Mutating a minibinder against Pseudomonas aeruginosa adenine phosphoribosyltransferase

The starting design is a three-helix minibinder of 72 residues, set against a mostly helical face of adenine phosphoribosyltransferase from Pseudomonas aeruginosa. Every verdict on binding comes from computation, as does every structure; nothing is measured.

Target sequence: MIFDEFTLKSQIRAVPDFPKPGVVFRDITPLFQSPRALRMTVDSFVQRYIEADFSHIGAMDARGFLIGSAVAYALNKPLVLFRKQGKLPADVLAEGYQTEYGEAFLEVHADSLCEGDSVLIFDDLIATGGTLLAAASLVRRLGARVFEAAAIIDLPELGGSTRLQDAGISTFSLTAFALDER

Starting binder sequence: GLKLNSKDDRQFAANIEDALASFTDEELEEFIKERKENIEEAKKKNLLPPSQYEMMEFTYDVAEEVLKRRRQ

Here is the predicted structure of the unmutated complex.
């Protein structure tokens, strides 16, 4: 037990029945409210990626921006934003994905990546994998490749990390929660 | 020992205490022992950034304080 999952998990708030009954939301807000916890989190990703060979960091709307921007600063990497439809200005490329309420769209700037680039994509957690798969499609449509999808939290019983791996995308998380975990 | 010099330190410690609340005294003792051993091994191998050792140490200091309060 070299990485301190206990301390990390202690700073992630469980919110039962949010956004709907039967769901336990894993709220990372306390993690970012603590300079100690934030440093620990960023340093863990920096340690993993400091010698890795990739060109860009991508960050998922909106909670992925928090960790993705911090790691991009620390590693001196350009930051690429993946946003919900209508949020990015200028020319965008869009990719659809399924939600509970129907199809939604993810966008990226059309000039953000080119052939030969490789992207480390951050989100706060990996759940169903739908938005990360859409981001991977956008990266590939711009001629780049996905280096890895990284998150603070994996929820493996929701299947997203398996779906990403089946699509040829490496995944990493600092910790995981089972659905019946407190 | 444990120093709580800021609002953020107090909240960080409180979150750890909440996570420890369901531990028995025996579970707390084992938690502290294992954590101290893991830190010593990691330091010998230079496996972690200094900030992670600081966090592991802060956390076991909180656990020791919880155990101390239970035994007063």

The binder's Ala19, Leu20, Phe23, Phe31 and Thr59 gather around target Phe6, while its Phe12 lies against target Thr7, Gln11, Arg36 and Ala37. Binder Asp9 and Arg35 form salt bridges with target Arg36 and Asp4, respectively. The loop before helix 3 meets target Ile2 and Gln47, and helix 3 runs along target Arg36 to Ser44. Each variant mutates the incumbent, the best binder so far, and is compared with it.

1. What does Asp9Trp/Met55Glu do? It brings a large predicted loss. In the incumbent, Asp9 on helix 1 pairs with target Arg36, and Met55 on helix 3 rests against target Arg36 and Met40. The variant cannot be placed reliably, so its contacts are unknown. Removing a salt bridge and putting charge beside a methionine could each be costly.

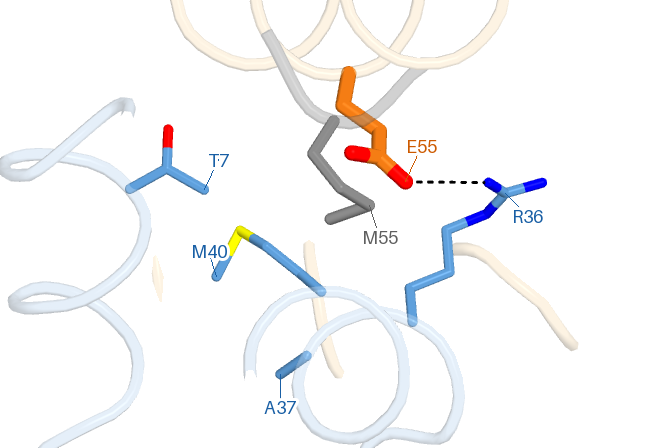
Met55Glu near target Thr7, Arg36, Ala37 and Met40, with the old side chain gray, the new one orange and target residues blue. These views use one predicted model apiece and draw its polar contacts as dashes; the text goes by what most predictions agree on, which may be fewer bonds.

2. How does Gln52Asn, on helix 3, fare? It is predicted to boost binding. Gln52 touches target Phe3 and hydrogen-bonds to target Ser44. Asn52 gives up Phe3, keeps the Ser44 bond and adds one to the backbone of target Met40. The shorter amide probably fits these polar partners better. This variant becomes the incumbent.

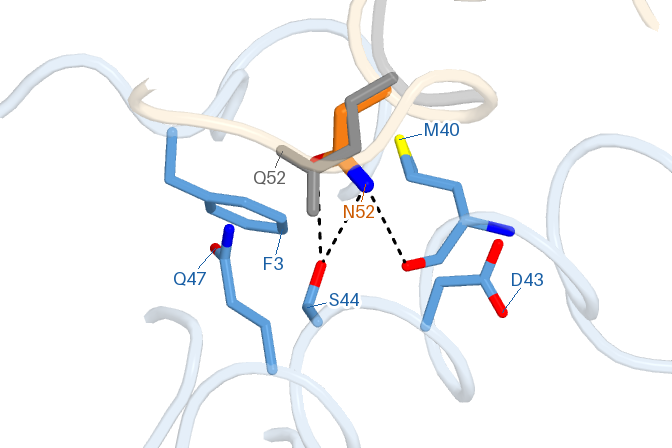
Gln52Asn with target Phe3, Met40, Asp43, Ser44 and Gln47.

3. What follows from Ser51Gly/Met55Asp, both on helix 3? The pair is predicted to be harmful. Gly51 lacks the hydroxyl that bonded to target Asp43 and only grazes target Arg39. Asp55 forms salt bridges with target Arg36 and Arg39 but leaves target Met40, and the binder's loop loses several contacts. The new charge pairs apparently cannot cover these losses.

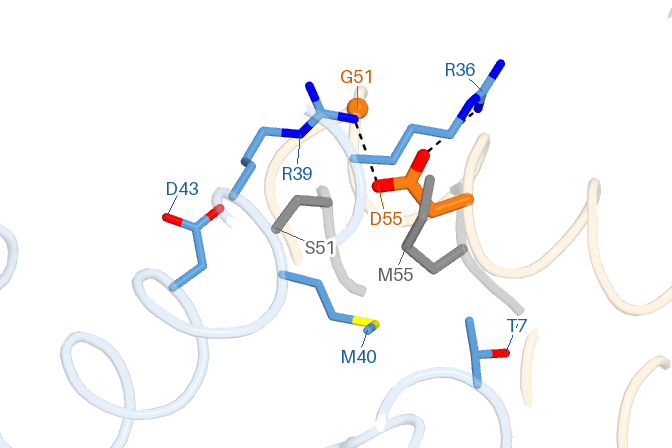
Ser51Gly/Met55Asp with target Thr7, Arg36, Arg39, Met40 and Asp43.

4. What happens with Asn52His? The result is a predicted loss. Histidine keeps the hydrogen bonds to target Ser44 and the Met40 backbone, and adds packing against both residues and target Phe3. The contacts do not explain the loss, though the ring may be a tight fit.

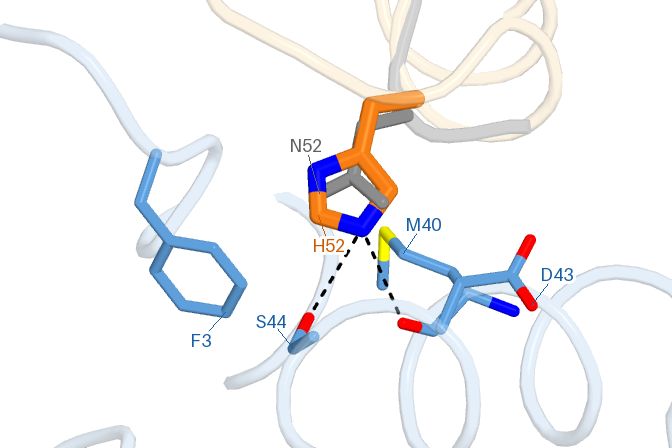
Asn52His with target Phe3, Met40, Asp43 and Ser44.

5. Does Asn38Lys, on helix 2, change anything? It is predicted to be harmless, with no clear gain either. Neither side chain holds a steady contact with the target. Binder Asn52 loses its bond to the target Met40 backbone, at no evident cost. The incumbent stays.

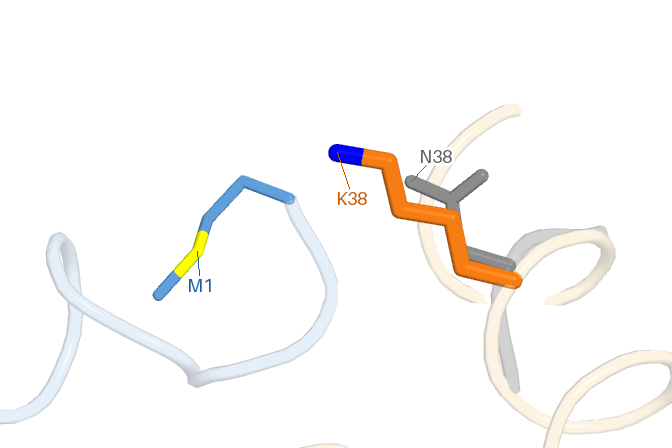
Asn38Lys near target Met1.

6. What is the effect of Met55Ala? It yields a predicted gain. Methionine lies against target Arg36 and Met40, whereas alanine touches only Met40. A small side chain may let helix 3 settle more comfortably, and alanine also favors helices. The new incumbent carries Asn52 and Ala55.

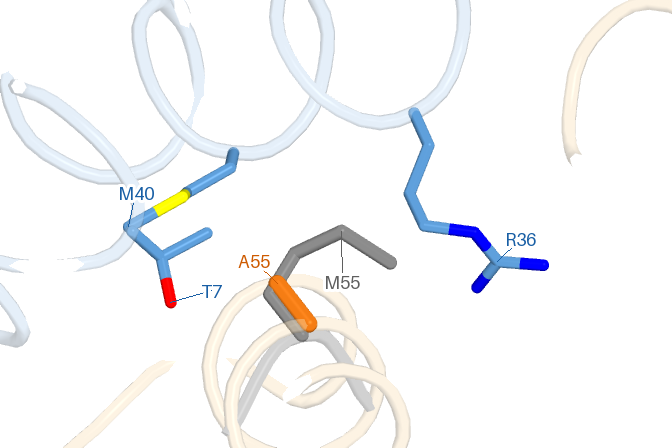
Met55Ala with target Thr7, Arg36 and Met40.

7. How does Phe58Tyr, on helix 3, compare? It is predicted to diminish binding. Both rings lean on target Arg36, so the contacts offer no explanation. The added hydroxyl gains no hydrogen bond to the target and may be costly to shield from water.

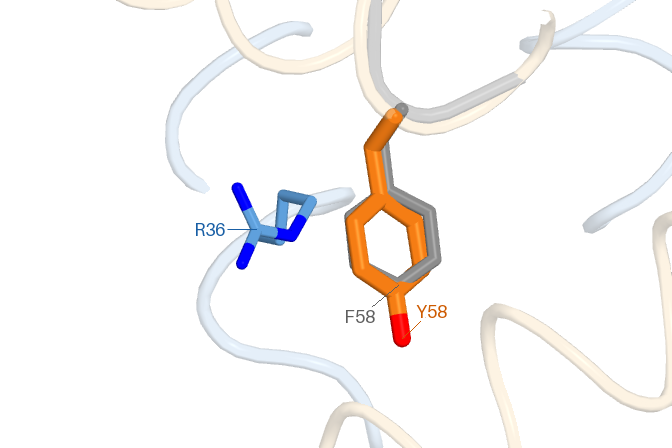
Phe58Tyr beside target Arg36.

8. What comes of Pro49Met/Glu65Ala? Predicted binding is essentially unchanged. In the loop before helix 3, Met49 keeps proline's packing against target Asp43 and Gln47 and also reaches target Val46. Position 65, on helix 3, has no lasting target contact with either side chain. Neither mutation is kept.

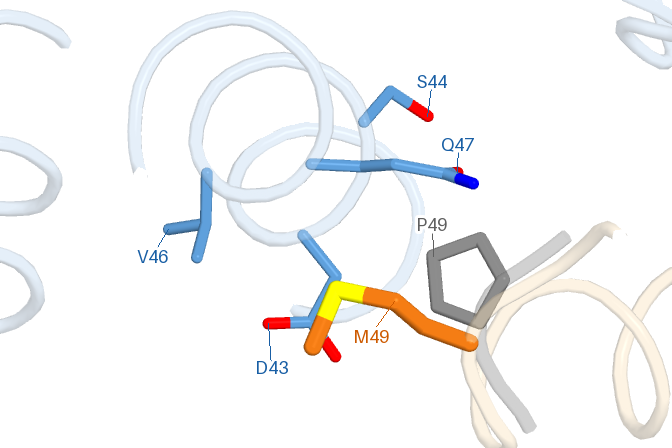
Pro49Met with target Asp43, Ser44, Val46 and Gln47.

9. How does helix 3 respond to Glu54Arg/Ala55Leu? The variant is predicted to be very harmful. Glu54 brushes target Arg36, while Arg54 finds no steady partner and brings positive charge toward an arginine-rich patch. Leu55 adds target Arg36 to alanine's contact with Met40, and binder Asn52 loses its bond to that methionine's backbone. Repulsion, crowding or both may be responsible.

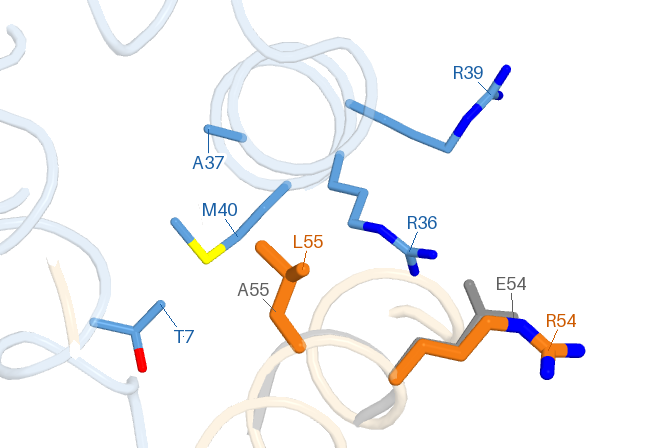
Glu54Arg/Ala55Leu with target Thr7, Arg36, Ala37, Arg39 and Met40.

10. What about Leu20Trp/Leu48Thr? A large predicted loss follows. Trp20, on helix 1, still meets target Phe6, while Thr48 in the loop trades packing on target Ile2 for a bond to its backbone. New contacts form with target Arg182 and Asp4, but binder Phe12 leaves target Thr7 and binder Asn52 loses its backbone bond. This suggests a shifted fit, which either mutation could cause.

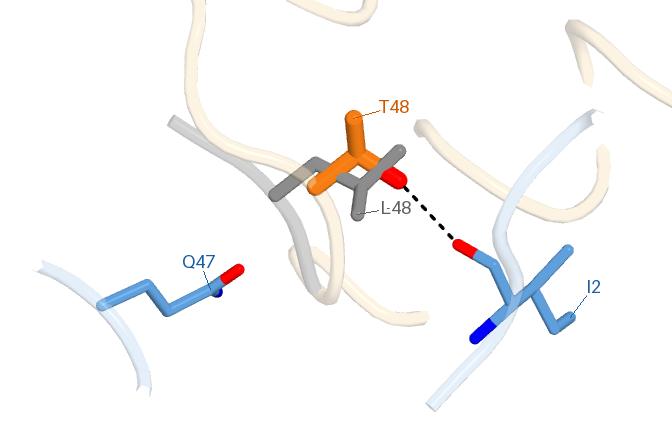
Leu48Thr with target Ile2 and Gln47.

11. What does Asn52Asp do? It is predicted to diminish binding sharply. Aspartate is about the size of asparagine, but it loses the hydrogen bonds to target Ser44 and the Met40 backbone and sits close to the negative target Asp43. Binder Ser51 switches its bond from Asp43 to target Arg39, and the loop lets go of target Gln47. Like-charge repulsion is the likely cause.

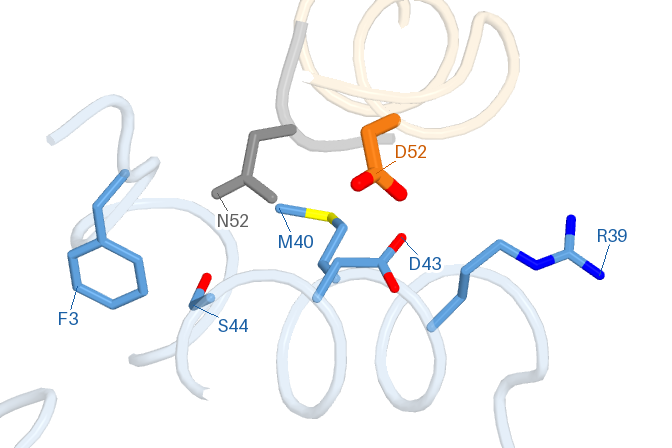
Asn52Asp with target Phe3, Arg39, Met40, Asp43 and Ser44.

12. Where does Pro49Asn leave the design? It registers a predicted loss. Proline's packing against target Asp43 and Gln47 gives way to a hydrogen bond with Gln47, and binder Glu54 gains a salt bridge to target Arg36. Since the variant with methionine here held level, nonpolar packing seems to matter more than proline's rigidity.

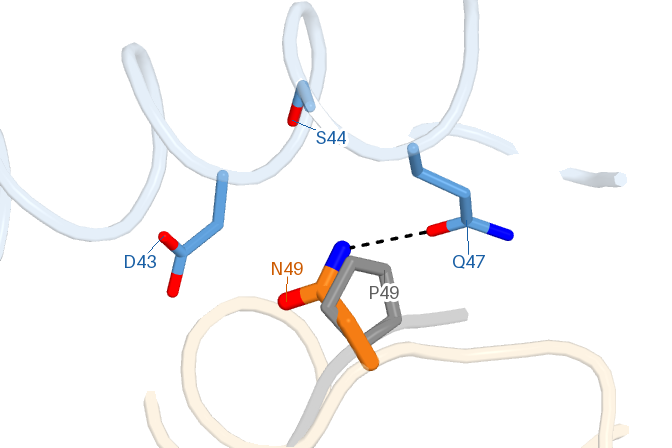
Pro49Asn with target Asp43, Ser44 and Gln47.

13. How is Ala55Pro received? It is predicted to be harmless, though no better than alanine. Proline keeps the contact with target Met40 and adds target Arg36. Binder Glu54 pairs with that arginine, while binder Asp8 leaves target Pro35. Proline often disrupts helices, but its compactness and its place early in helix 3 may make it tolerable. Ala55 stays.

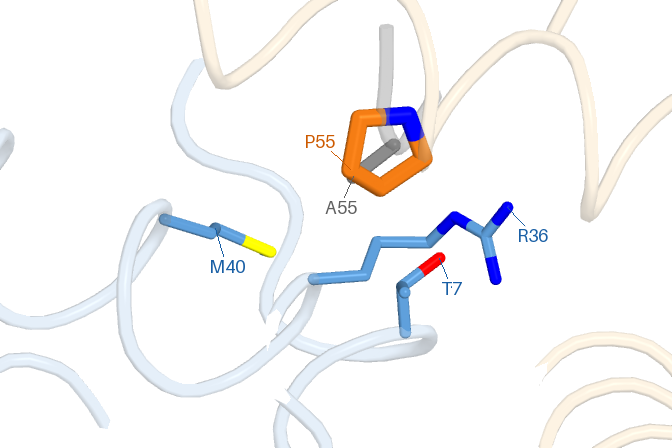
Ala55Pro with target Thr7, Arg36 and Met40.

14. What results from Asn52Met? This mutation is predicted to be harmful. Methionine rests against target Ser44 but cannot replace the amide's hydrogen bonds to Ser44 and the Met40 backbone. Binder Pro49 also loses touch with target Gln47. A long, nonpolar side chain appears ill suited to this polar spot.

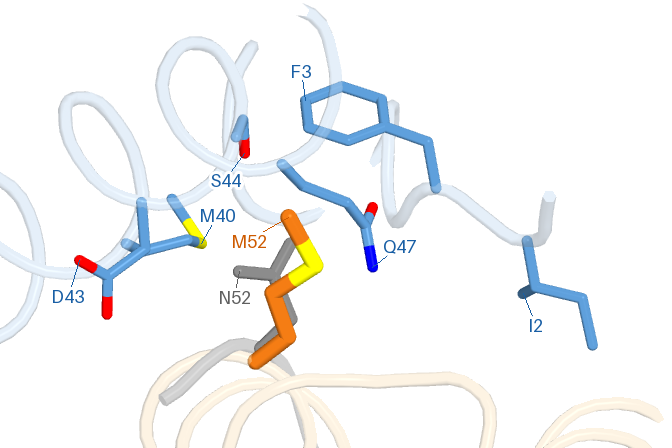
Asn52Met with target Ile2, Phe3, Met40, Asp43, Ser44 and Gln47.

15. How does Ala19Glu/Leu48Pro turn out? Together the mutations are predicted to diminish binding. Glu19, on helix 1, keeps alanine's contacts with target Phe6 and Ser10 and adds a salt bridge to target Arg182. Pro48 meets target Gln47 in place of Ile2, and binder Leu47 and Asn52 each lose a backbone hydrogen bond with the target. A reshaped loop is one plausible cause, although Glu19 may contribute.

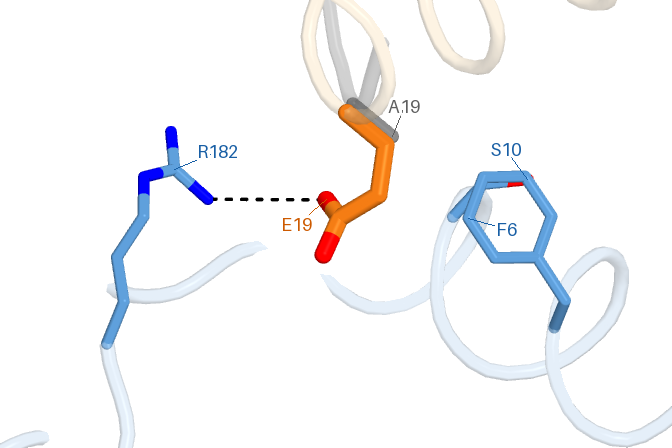
Ala19Glu with target Phe6, Ser10 and Arg182.

16. What is the consequence of Ile16Leu, on helix 1? The predicted loss is large. Both isomers only skim target Phe6, Ser10 and Gln11, and binder Phe12 and Ala55 even gain contacts, so the interface contacts do not account for it. Isoleucine's branching may matter to the binder's own packing.

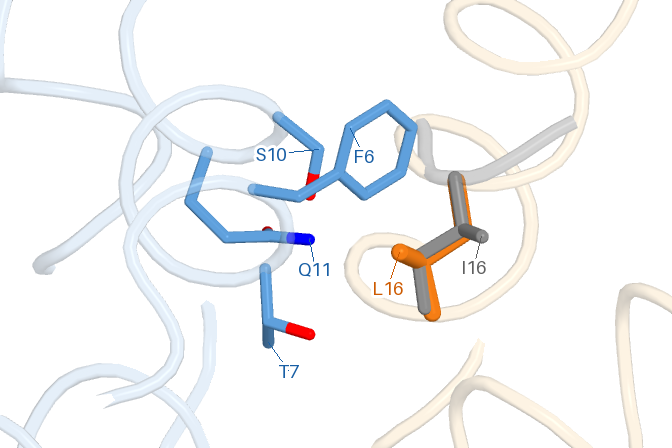
Ile16Leu with target Phe6, Thr7, Ser10 and Gln11.

17. What does Arg35His/Asn38Tyr on helix 2 do? The outcome is a predicted loss. His35 reduces the salt bridge with target Asp4 to a hydrogen bond. Where Asn38 grazes target Met1, Tyr38 spreads over target Ile2, Phe3 and Asp4 and bonds to the Phe3 backbone. Binder Asp8 gains target Ser34, but binder Phe58 leaves target Arg36. The lost charge pair may outweigh the added surface, though the tyrosine could also be at fault.

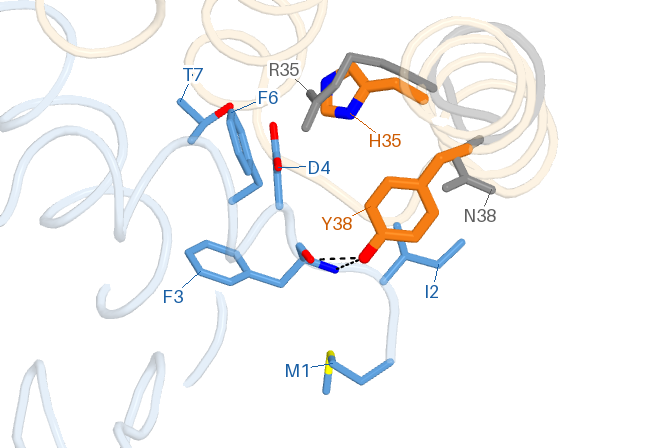
Arg35His/Asn38Tyr with target Met1, Ile2, Phe3, Asp4, Phe6 and Thr7.

18. How does Asn5Asp/Asn38Lys fare? The pair is predicted to be helpful. Position 5, in the loop before helix 1, has no stable target contact before or after. Lys38 exchanges asparagine's faint touch on target Met1 for packing against target Ile2. Asn38Lys alone was neutral in variant 5, before Ala55 was present, so neither mutation can take sole credit. Both are kept.

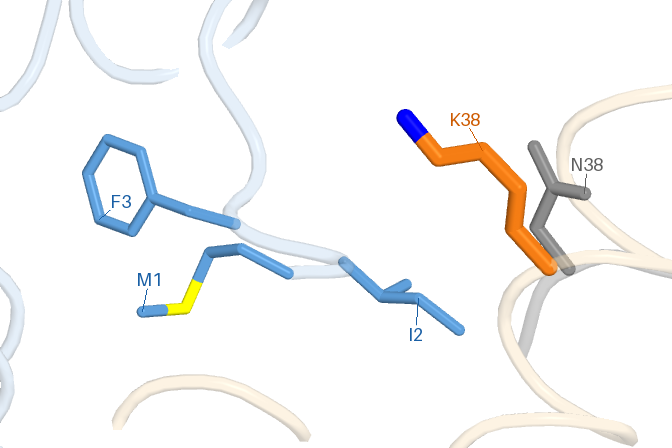
Asn38Lys with target Met1, Ile2 and Phe3.

The best design overall carries Asn5Asp/Asn38Lys/Gln52Asn/Met55Ala. Its interface is modelled with confidence, and it shows a large predicted gain over the start.

Final binder sequence: GLKLDSKDDRQFAANIEDALASFTDEELEEFIKERKEKIEEAKKKNLLPPSNYEAMEFTYDVAEEVLKRRRQ

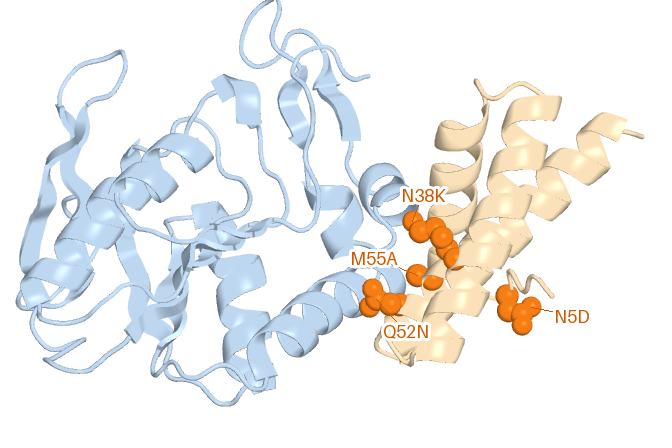
The whole final complex, with the target pale blue, the binder pale orange and the side chains that differ from the start as orange spheres.

For this target, the predictions favor nonpolar cover over two anchors: binder Ala19, Leu20, Phe23 and Phe31 around target Phe6, and binder Ala42, Leu47, Leu48 and the stem of Lys38 against target Ile2. Binder Phe12 and Phe58 flank target Arg36. The final model also pairs binder Asp9, Arg35 and Glu54 with target Arg36, Asp4 and Arg39, respectively, and binder Ser51 bonds to target Asp43. Most of these residues were never varied alone, so their individual worth is uncertain.

The clearest predicted preferences on the binder are a short, neutral amide at 52, facing target Ser44 and the Met40 backbone, and a compact side chain at 55, against Met40. Position 49 appears to suit nonpolar packing, while 16 favors isoleucine over leucine and 58 phenylalanine over tyrosine. The predictions argue against negative charge beside target Asp43, longer or bulkier side chains at 52, and trading established packing or salt bridges merely to add contacts.